Editing a nanobody against a Bacteroidota cytidine deaminase

The starting design is a 118-residue nanobody that sits against a helix of a Bacteroidota cytidine deaminase, with CDR3 reaching over to a neighbouring strand. Every structure and binding outcome here is computed from modelled complexes rather than measured.

Target sequence: MKEKIIQSIVYEFESDQQIPEAEKKLLDLAELAVNNSYAPYSEFRVGAAALLSTGEVVTGSNQENASYPIGICAERVTLSAVSATHPGKKIIALAITFRGKKKLSEPVSPCGLCRQTLLEYEQRQESPIKIILRGEGGKVLMIKTVKDLLPLYFDGEAL

Starting nanobody: EVQLVESGGGLVQPGGSLTLSCAASGFTISTYIMAWYRQAPGKKRELVAGINIGGGASYMDSVKGRFTISRDNAKNSVYLQMNSLRAEDTAVYYCAAYNPRNLSYSYWGQGTLVTVSS

The predicted pose of the binder on its target:
Amino acid sequence: MKEKIIQSIVYEFESDQQIPEAEKKLLDLAELAVNNSYAPYSEFRVGAAALLSTGEVVTGSNQENASYPIGICAERVTLSAVSATHPGKKIIALAITFRGKKKLSEPVSPCGLCRQTLLEYEQRQESPIKIILRGEGGKVLMIKTVKDLLPLYFDGEAL
Amino acid sequence: EVQLVESGGGLVQPGGSLTLSCAASGFTISTYIMAWYRQAPGKKRELVAGINIGGGASYMDSVKGRFTISRDNAKNSVYLQMNSLRAEDTAVYYCAAYNPRNLSYSYWGQGTLVTVSS
Repeated sequence: MKEKIIQSIVYEFESDQQIPEAEKKLLDLAELAVNNSYAPYSEFRVGAAALLSTGEVVTGSNQENASYPIGICAERVTLSAVSATHPGKKIIALAITFRGKKKLSEPVSPCGLCRQTLLEYEQRQESPIKIILRGEGGKVLMIKTVKDLLPLYFDGEAL
Repeated sequence: EVQLVESGGGLVQPGGSLTLSCAASGFTISTYIMAWYRQAPGKKRELVAGINIGGGASYMDSVKGRFTISRDNAKNSVYLQMNSLRAEDTAVYYCAAYNPRNLSYSYWGQGTLVTVSS
């Protein structure tokens, strides 16, 4: 039996005052998008903002459905909107913030579906997408590539 | 020269109301996302409310139902109607403009002080 070690790097900041101004602005745009969330079933509202290489920003928010599998997370709404409105443009960063019934000090990470979606976009554009997460207490996690959230992953080379 | 100038701040009793104005010059707000921020003494600056190009407004939970953001593109101005004011609303209020075509082009006002005390 051989042990295989896979490392993931996550950068933590106690406050959004400790990150570059452009990323703080992107988080604030994600926060504004939270209010466009449709989340009557969970009351967990998520907003996302994608910064494109052109400097343009696309936002999105989670859209729930009474049939839960039909619901779409904020990240997937945002990434799909980028493809629809800015085809062929590269995404430099995706900022994510949320509001829930319980106040959580820690940022909440993308779900597995969103991680897989982000991987597809990273590989398609051949460049990493920085992921920036802010919790309700202002703590920020920064992840340089979705591969730090998927130490073992599925991609099109398996097909 | 690009400027955002806030006005309408002052001293008000708890439960009172104020209207803040933000007049833009040197650019047109019609293609910008506009937002109000505030900074209380000893605290970090926080987002209060924002309004999209199409007029859709969003509010932080702490002010939702009490504050109303609006824009008047013809007057190149943004407003914050603040009702049912509380002591914790005491802060310097800042107007900000974000260019959705390029986030590097954003503008800030100098701020206007709102003091809520009995």

The binder's framework residues Y37, L47 and M60 cover target D28, E31 and L32, while its I33, Y98 and L103 gather around target L29. In CDR3, P100 and L103 form backbone hydrogen bonds with target V57 and G55, respectively. Edited positions always belong to the binder, and each design is built on the best design so far.

The first design is P100→F/R101→H. P100 holds the backbone bond to target V57, and R101 grazes target T54, G55 and E56. The pair greatly weakens predicted affinity. No reliable pose emerges, and neither edit can be blamed alone.

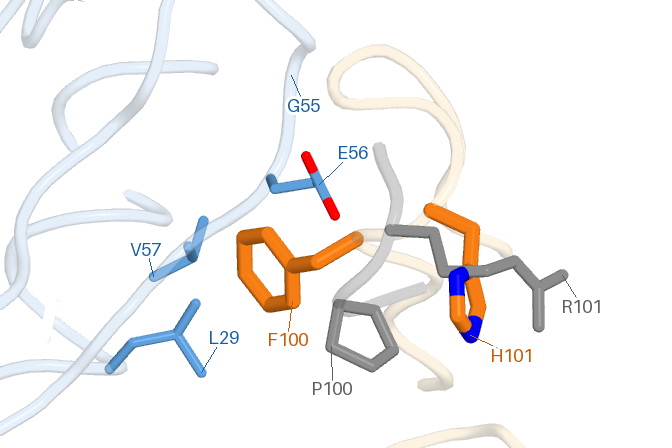
P100→F/R101→H overlaid on the earlier pose, with old side chains gray, new ones orange, and target L29, G55, E56 and V57 blue. These views use one predicted model apiece and draw its polar contacts as dashes; the text counts only contacts that most of the models share.

Next is G50→W in CDR2, where glycine just brushes target L32. The result is a looser predicted binder than the start. Tryptophan reaches target L29, V57 and T59, but in a different pose, suggesting that the original arrangement has no room for it.

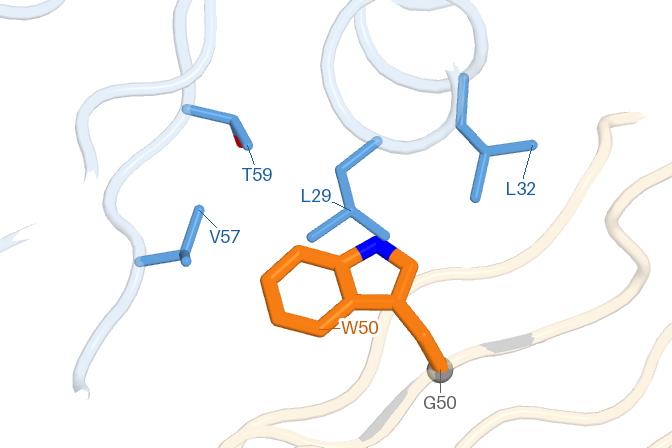
G50→W near target L29, L32, V57 and T59, with the old binder overlaid on the new pose.

L103→F changes a leucine lying against target K25, L26, L29 and V57. Introducing it increases predicted affinity, and it is carried forward. The ring keeps those contacts and adds target A22 and L51, while the backbone gains a hydrogen bond to K25. It probably fills more of the hydrophobic patch between helix and strand.

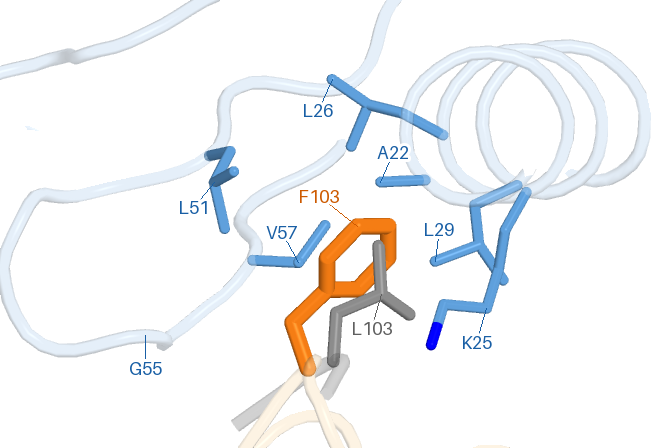
L103→F among target A22, K25, L26, L29, L51 and V57.

Y98→F/P100→M alters a tyrosine resting on target K25 and L29 and the proline bonded to target V57. This design is a stronger predicted hit and becomes the best so far. F98 keeps the tyrosine's contacts, while M100 retains the backbone bond and adds side-chain contact with L29 and V57. That extra burial may outweigh the loss of a salt bridge from binder K44 to target D16 and of F103's bond to K25, though this design cannot separate the two edits.

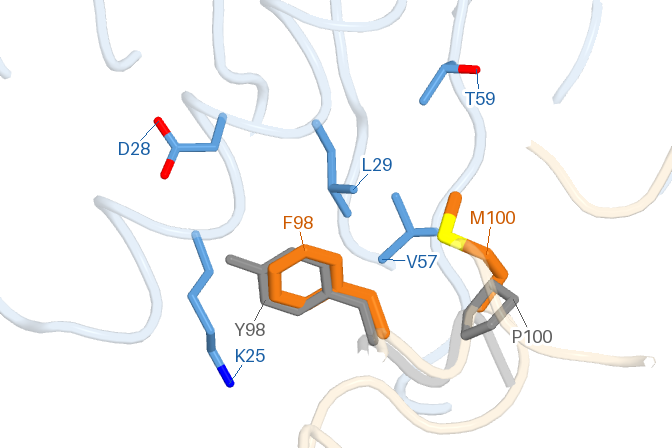
Y98→F/P100→M beside target K25, L29 and V57.

N102→G removes a CDR3 side chain at a position that only skims target G55. Predicted affinity stays about the same, so N102 is retained. Glycine is equally peripheral, and binder F103 regains its bond to target K25 without evident benefit.

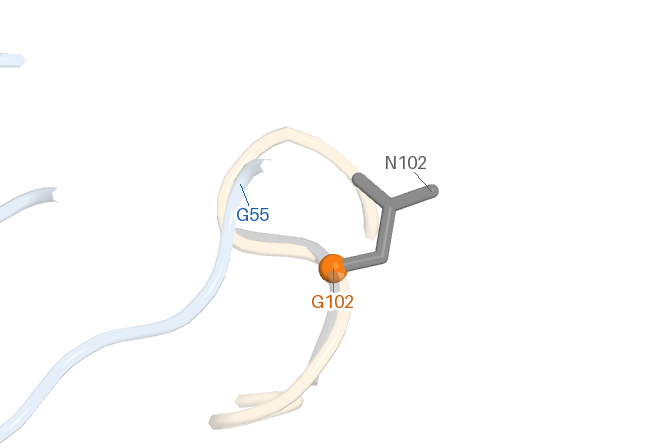
N102→G beside target G55.

Next comes F98→Y/M100→K, at two residues that together cover target K25, L29 and V57. The result is a far looser predicted binder, with no dependable pose. Tyrosine was accommodated earlier, so the likelier problem is lysine's charge on a hydrophobic patch.

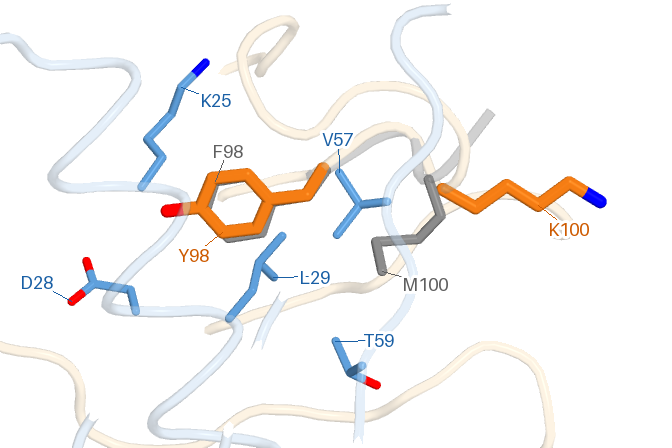
F98→Y/M100→K overlaid on the earlier pose, near target K25, L29 and V57.

M100→P/R101→E replaces the methionine on target L29 and V57 and the arginine near target E56. Introducing the pair sharply decreases predicted affinity. Proline keeps the backbone bond but loses the side-chain contacts, and glutamate brings negative charge near E56. Either could contribute.

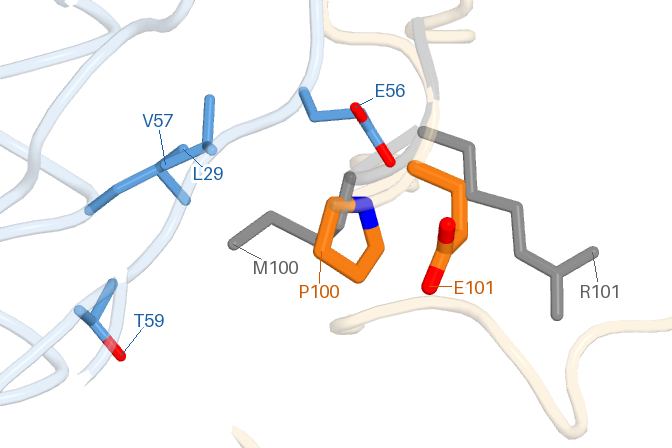
M100→P/R101→E beside target L29, E56 and V57.

R101→E alone changes a residue in only glancing contact with target T54, G55 and E56. This design is a much weaker predicted hit and has no reliable pose. Such sparse contacts don't explain the loss, although repulsion from E56 is plausible.

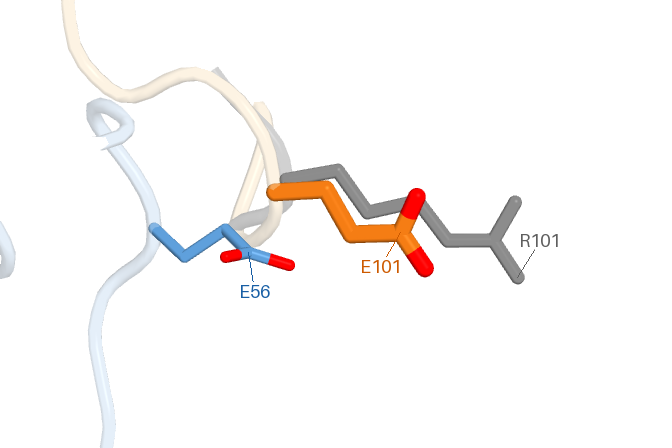
R101→E beside target E56.

N52→D/F103→L pairs a CDR2 position lacking steady target contact with the ring lying on target K25, L26, L29, L51 and V57. The pair improves predicted affinity, and both edits are carried forward. D52 still has no steady partner. L103 keeps K25, L51 and V57, and binder S106 loses its hydrogen bond to K25. The contacts don't explain the gain, particularly as phenylalanine was favored earlier.

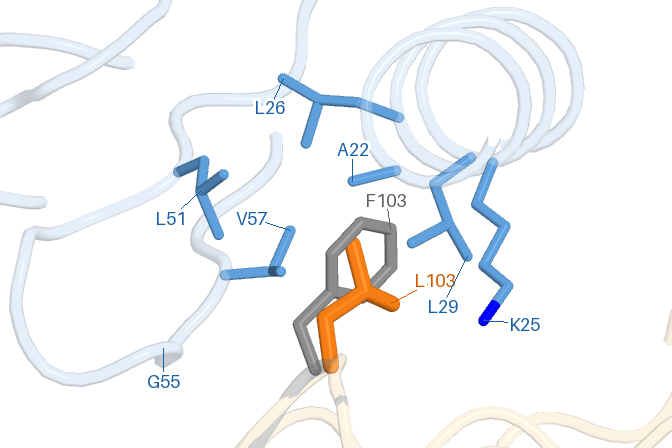
F103→L among target K25, L26, L29, L51 and V57.

In R101→Y/S106→I, both CDR3 residues start with light contact, R101 around target E56 and S106 at target K25. The result is a far looser predicted binder than the best design so far. Isoleucine now leans on K25, while tyrosine remains peripheral. Losing the arginine may be the cause, but the edits are not separated.

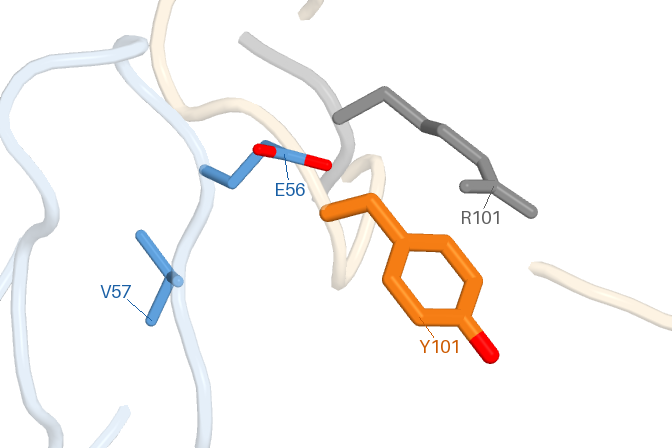
R101→Y beside target E56 and V57.

L103→Q puts an amide where leucine meets target K25, L51 and V57. Introducing it decreases predicted affinity. Glutamine keeps the backbone bond to G55 and adds one to K25, but loses V57, and binder I33 comes off target L29. This site appears to prefer a nonpolar side chain.

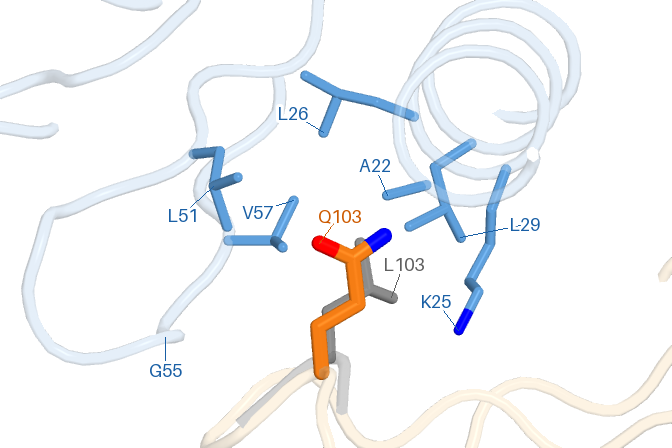
L103→Q among target K25, L51, G55 and V57.

M100→W/S106→Y places aromatics where methionine covers target L29 and V57 and serine grazes target K25. This design is a far weaker predicted hit. It finds no convincing pose, perhaps because one or both rings crowd the interface.

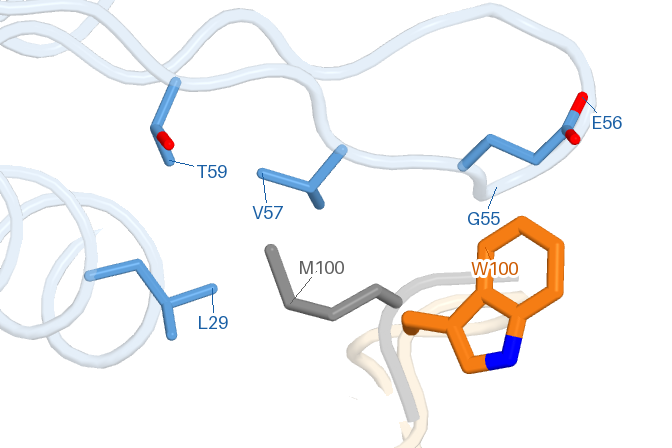
M100→W near target L29, V57 and T59.

S106→R changes only the serine at the edge of target K25. The edit weakens predicted affinity. Arginine forms salt bridges with target E21 and D28 but also lies against the positive K25. That repulsion, or the cost of desolvating and ordering a long side chain, may outweigh the bridges.

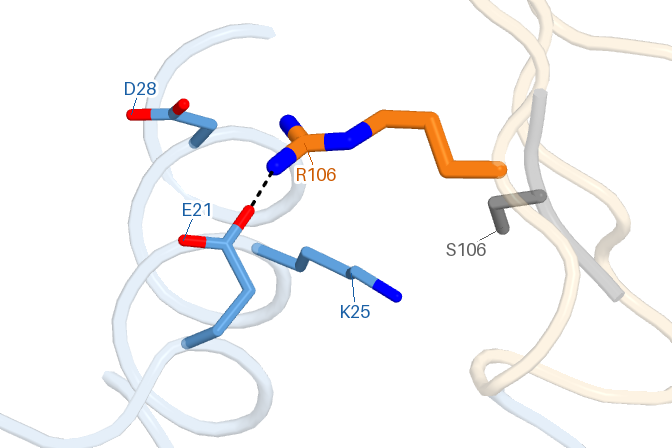
S106→R among target E21, K25 and D28.

Next is S58→L/M100→P. S58 in CDR2 hydrogen-bonds to the backbone of target L32 and touches N35, while M100 covers target L29 and V57. The result is a far looser predicted binder. Leucine meets L32 and T59, proline moves to L51 and G55, and both positions lose their hydrogen bonds. Some framework contacts with target D28 and E31 also go, suggesting poorer seating on the helix.

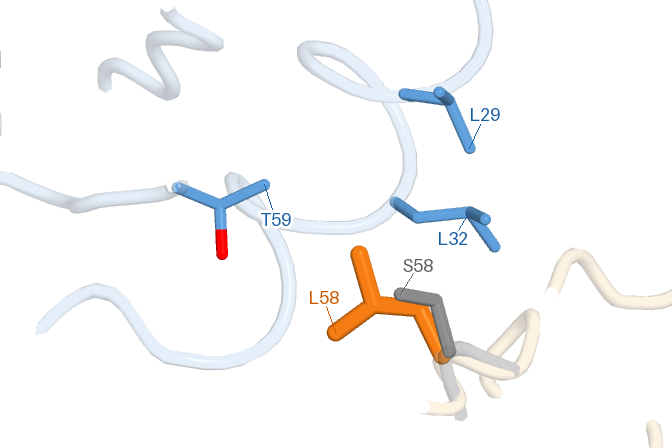
S58→L near target L29, L32 and T59, with the old binder overlaid on the new pose.

F98→E swaps the ring on target K25 and L29 for an acid. Introducing it greatly decreases predicted affinity. Glutamate still touches K25 but forms no salt bridge and loses L29. Covering that leucine seems to matter more than offering the lysine an opposite charge.

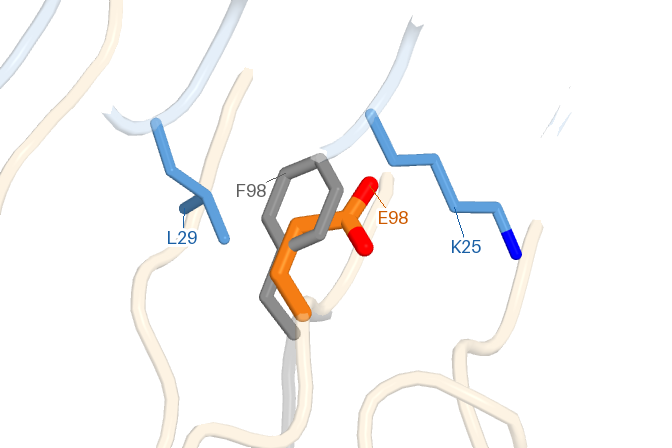
F98→E beside target K25 and L29.

G50→F/Y59→D changes the glycine next to target L32 and a CDR2 tyrosine whose backbone bonds to target R99. This design is a much weaker predicted hit. Phenylalanine contacts target E31, L32 and N35, but the pose shifts, D59 has no steady partner, and binder I33 and L47 lose target L29 and L32, respectively. Bulk at position 50 may again be displacing the binder, though D59 could share the blame.

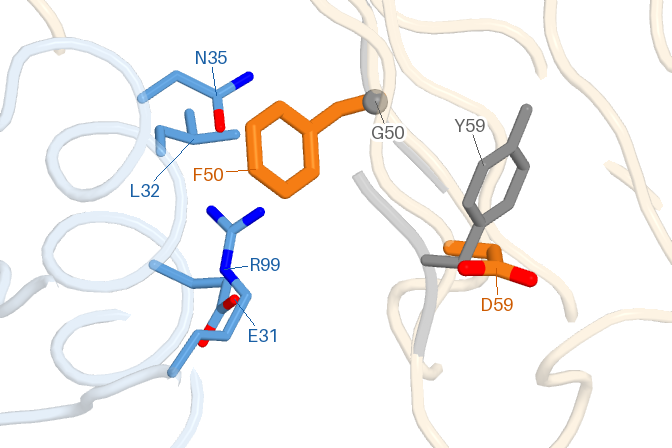
G50→F/Y59→D near target E31, L32, N35 and R99, with the old binder overlaid on the new pose.

F98→Y adds a hydroxyl to the ring on target K25 and L29. Predicted affinity is essentially unchanged, and F98 stays. Tyrosine makes the same contacts, which suggests that position 100 drove both the gain with Y98→F/P100→M and the loss with F98→Y/M100→K.

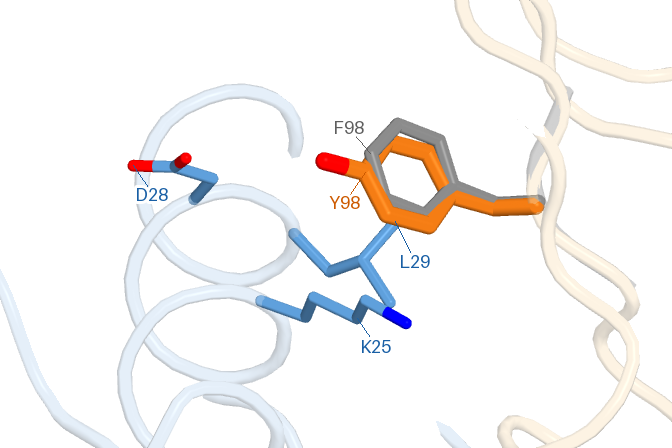
F98→Y beside target K25, D28 and L29.

S58→D/R101→E puts acids in place of the serine bonded to target L32 and the arginine near target E56. The result is a far looser predicted binder without a trustworthy pose. R101→E did that alone, so this says little about aspartate at 58.

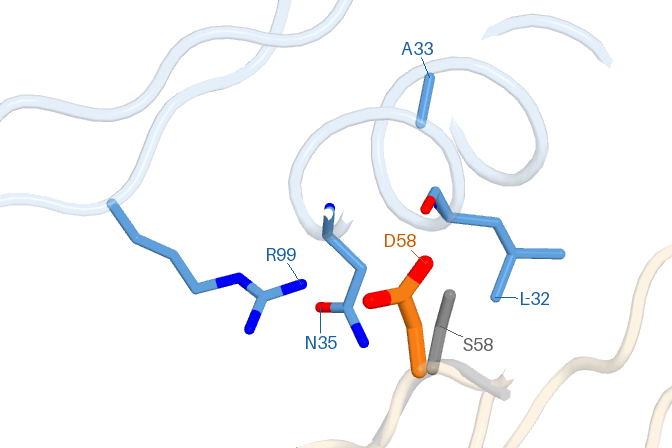
S58→D overlaid on the earlier pose, near target L32, A33, N35 and R99.

The best design overall comes from the N52→D/F103→L step. It differs from the start by N52→D/Y98→F/P100→M and is predicted to bind far better, with a confidently modelled interface.

Final nanobody: EVQLVESGGGLVQPGGSLTLSCAASGFTISTYIMAWYRQAPGKKRELVAGIDIGGGASYMDSVKGRFTISRDNAKNSVYLQMNSLRAEDTAVYYCAAFNMRNLSYSYWGQGTLVTVSS

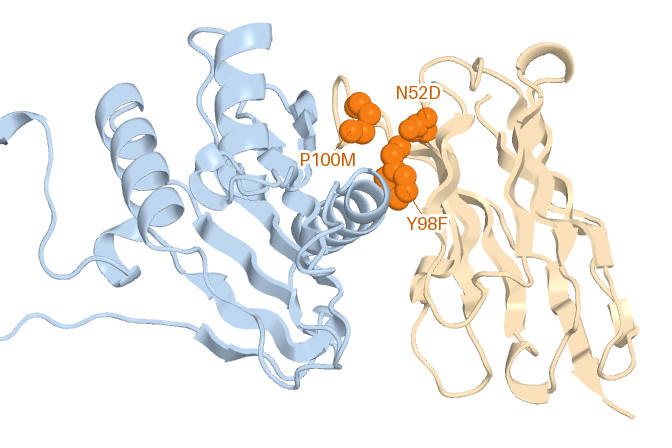
The final complex, with the target pale blue, the binder pale orange and the side chains changed from the start as orange spheres.

For this target, the predictions favor a CDR3 that covers the patch around target K25, L29, L51 and V57 with nonpolar side chains while keeping backbone bonds to G55 and V57. On the binder, that means F or Y at 98, a flexible hydrophobic residue such as M at 100, and L or F at 103. They also favor keeping R101 despite its light contact, along with the small G50 and S106. The best design retains S58's hydrogen bond and the framework's hold on target D28, E31 and L32, and carries D52 with no clear role. Avoid large rings at 50, charged or amide side chains on the hydrophobic patch, and an acid at 101, and don't assume that extra salt bridges mean tighter predicted binding.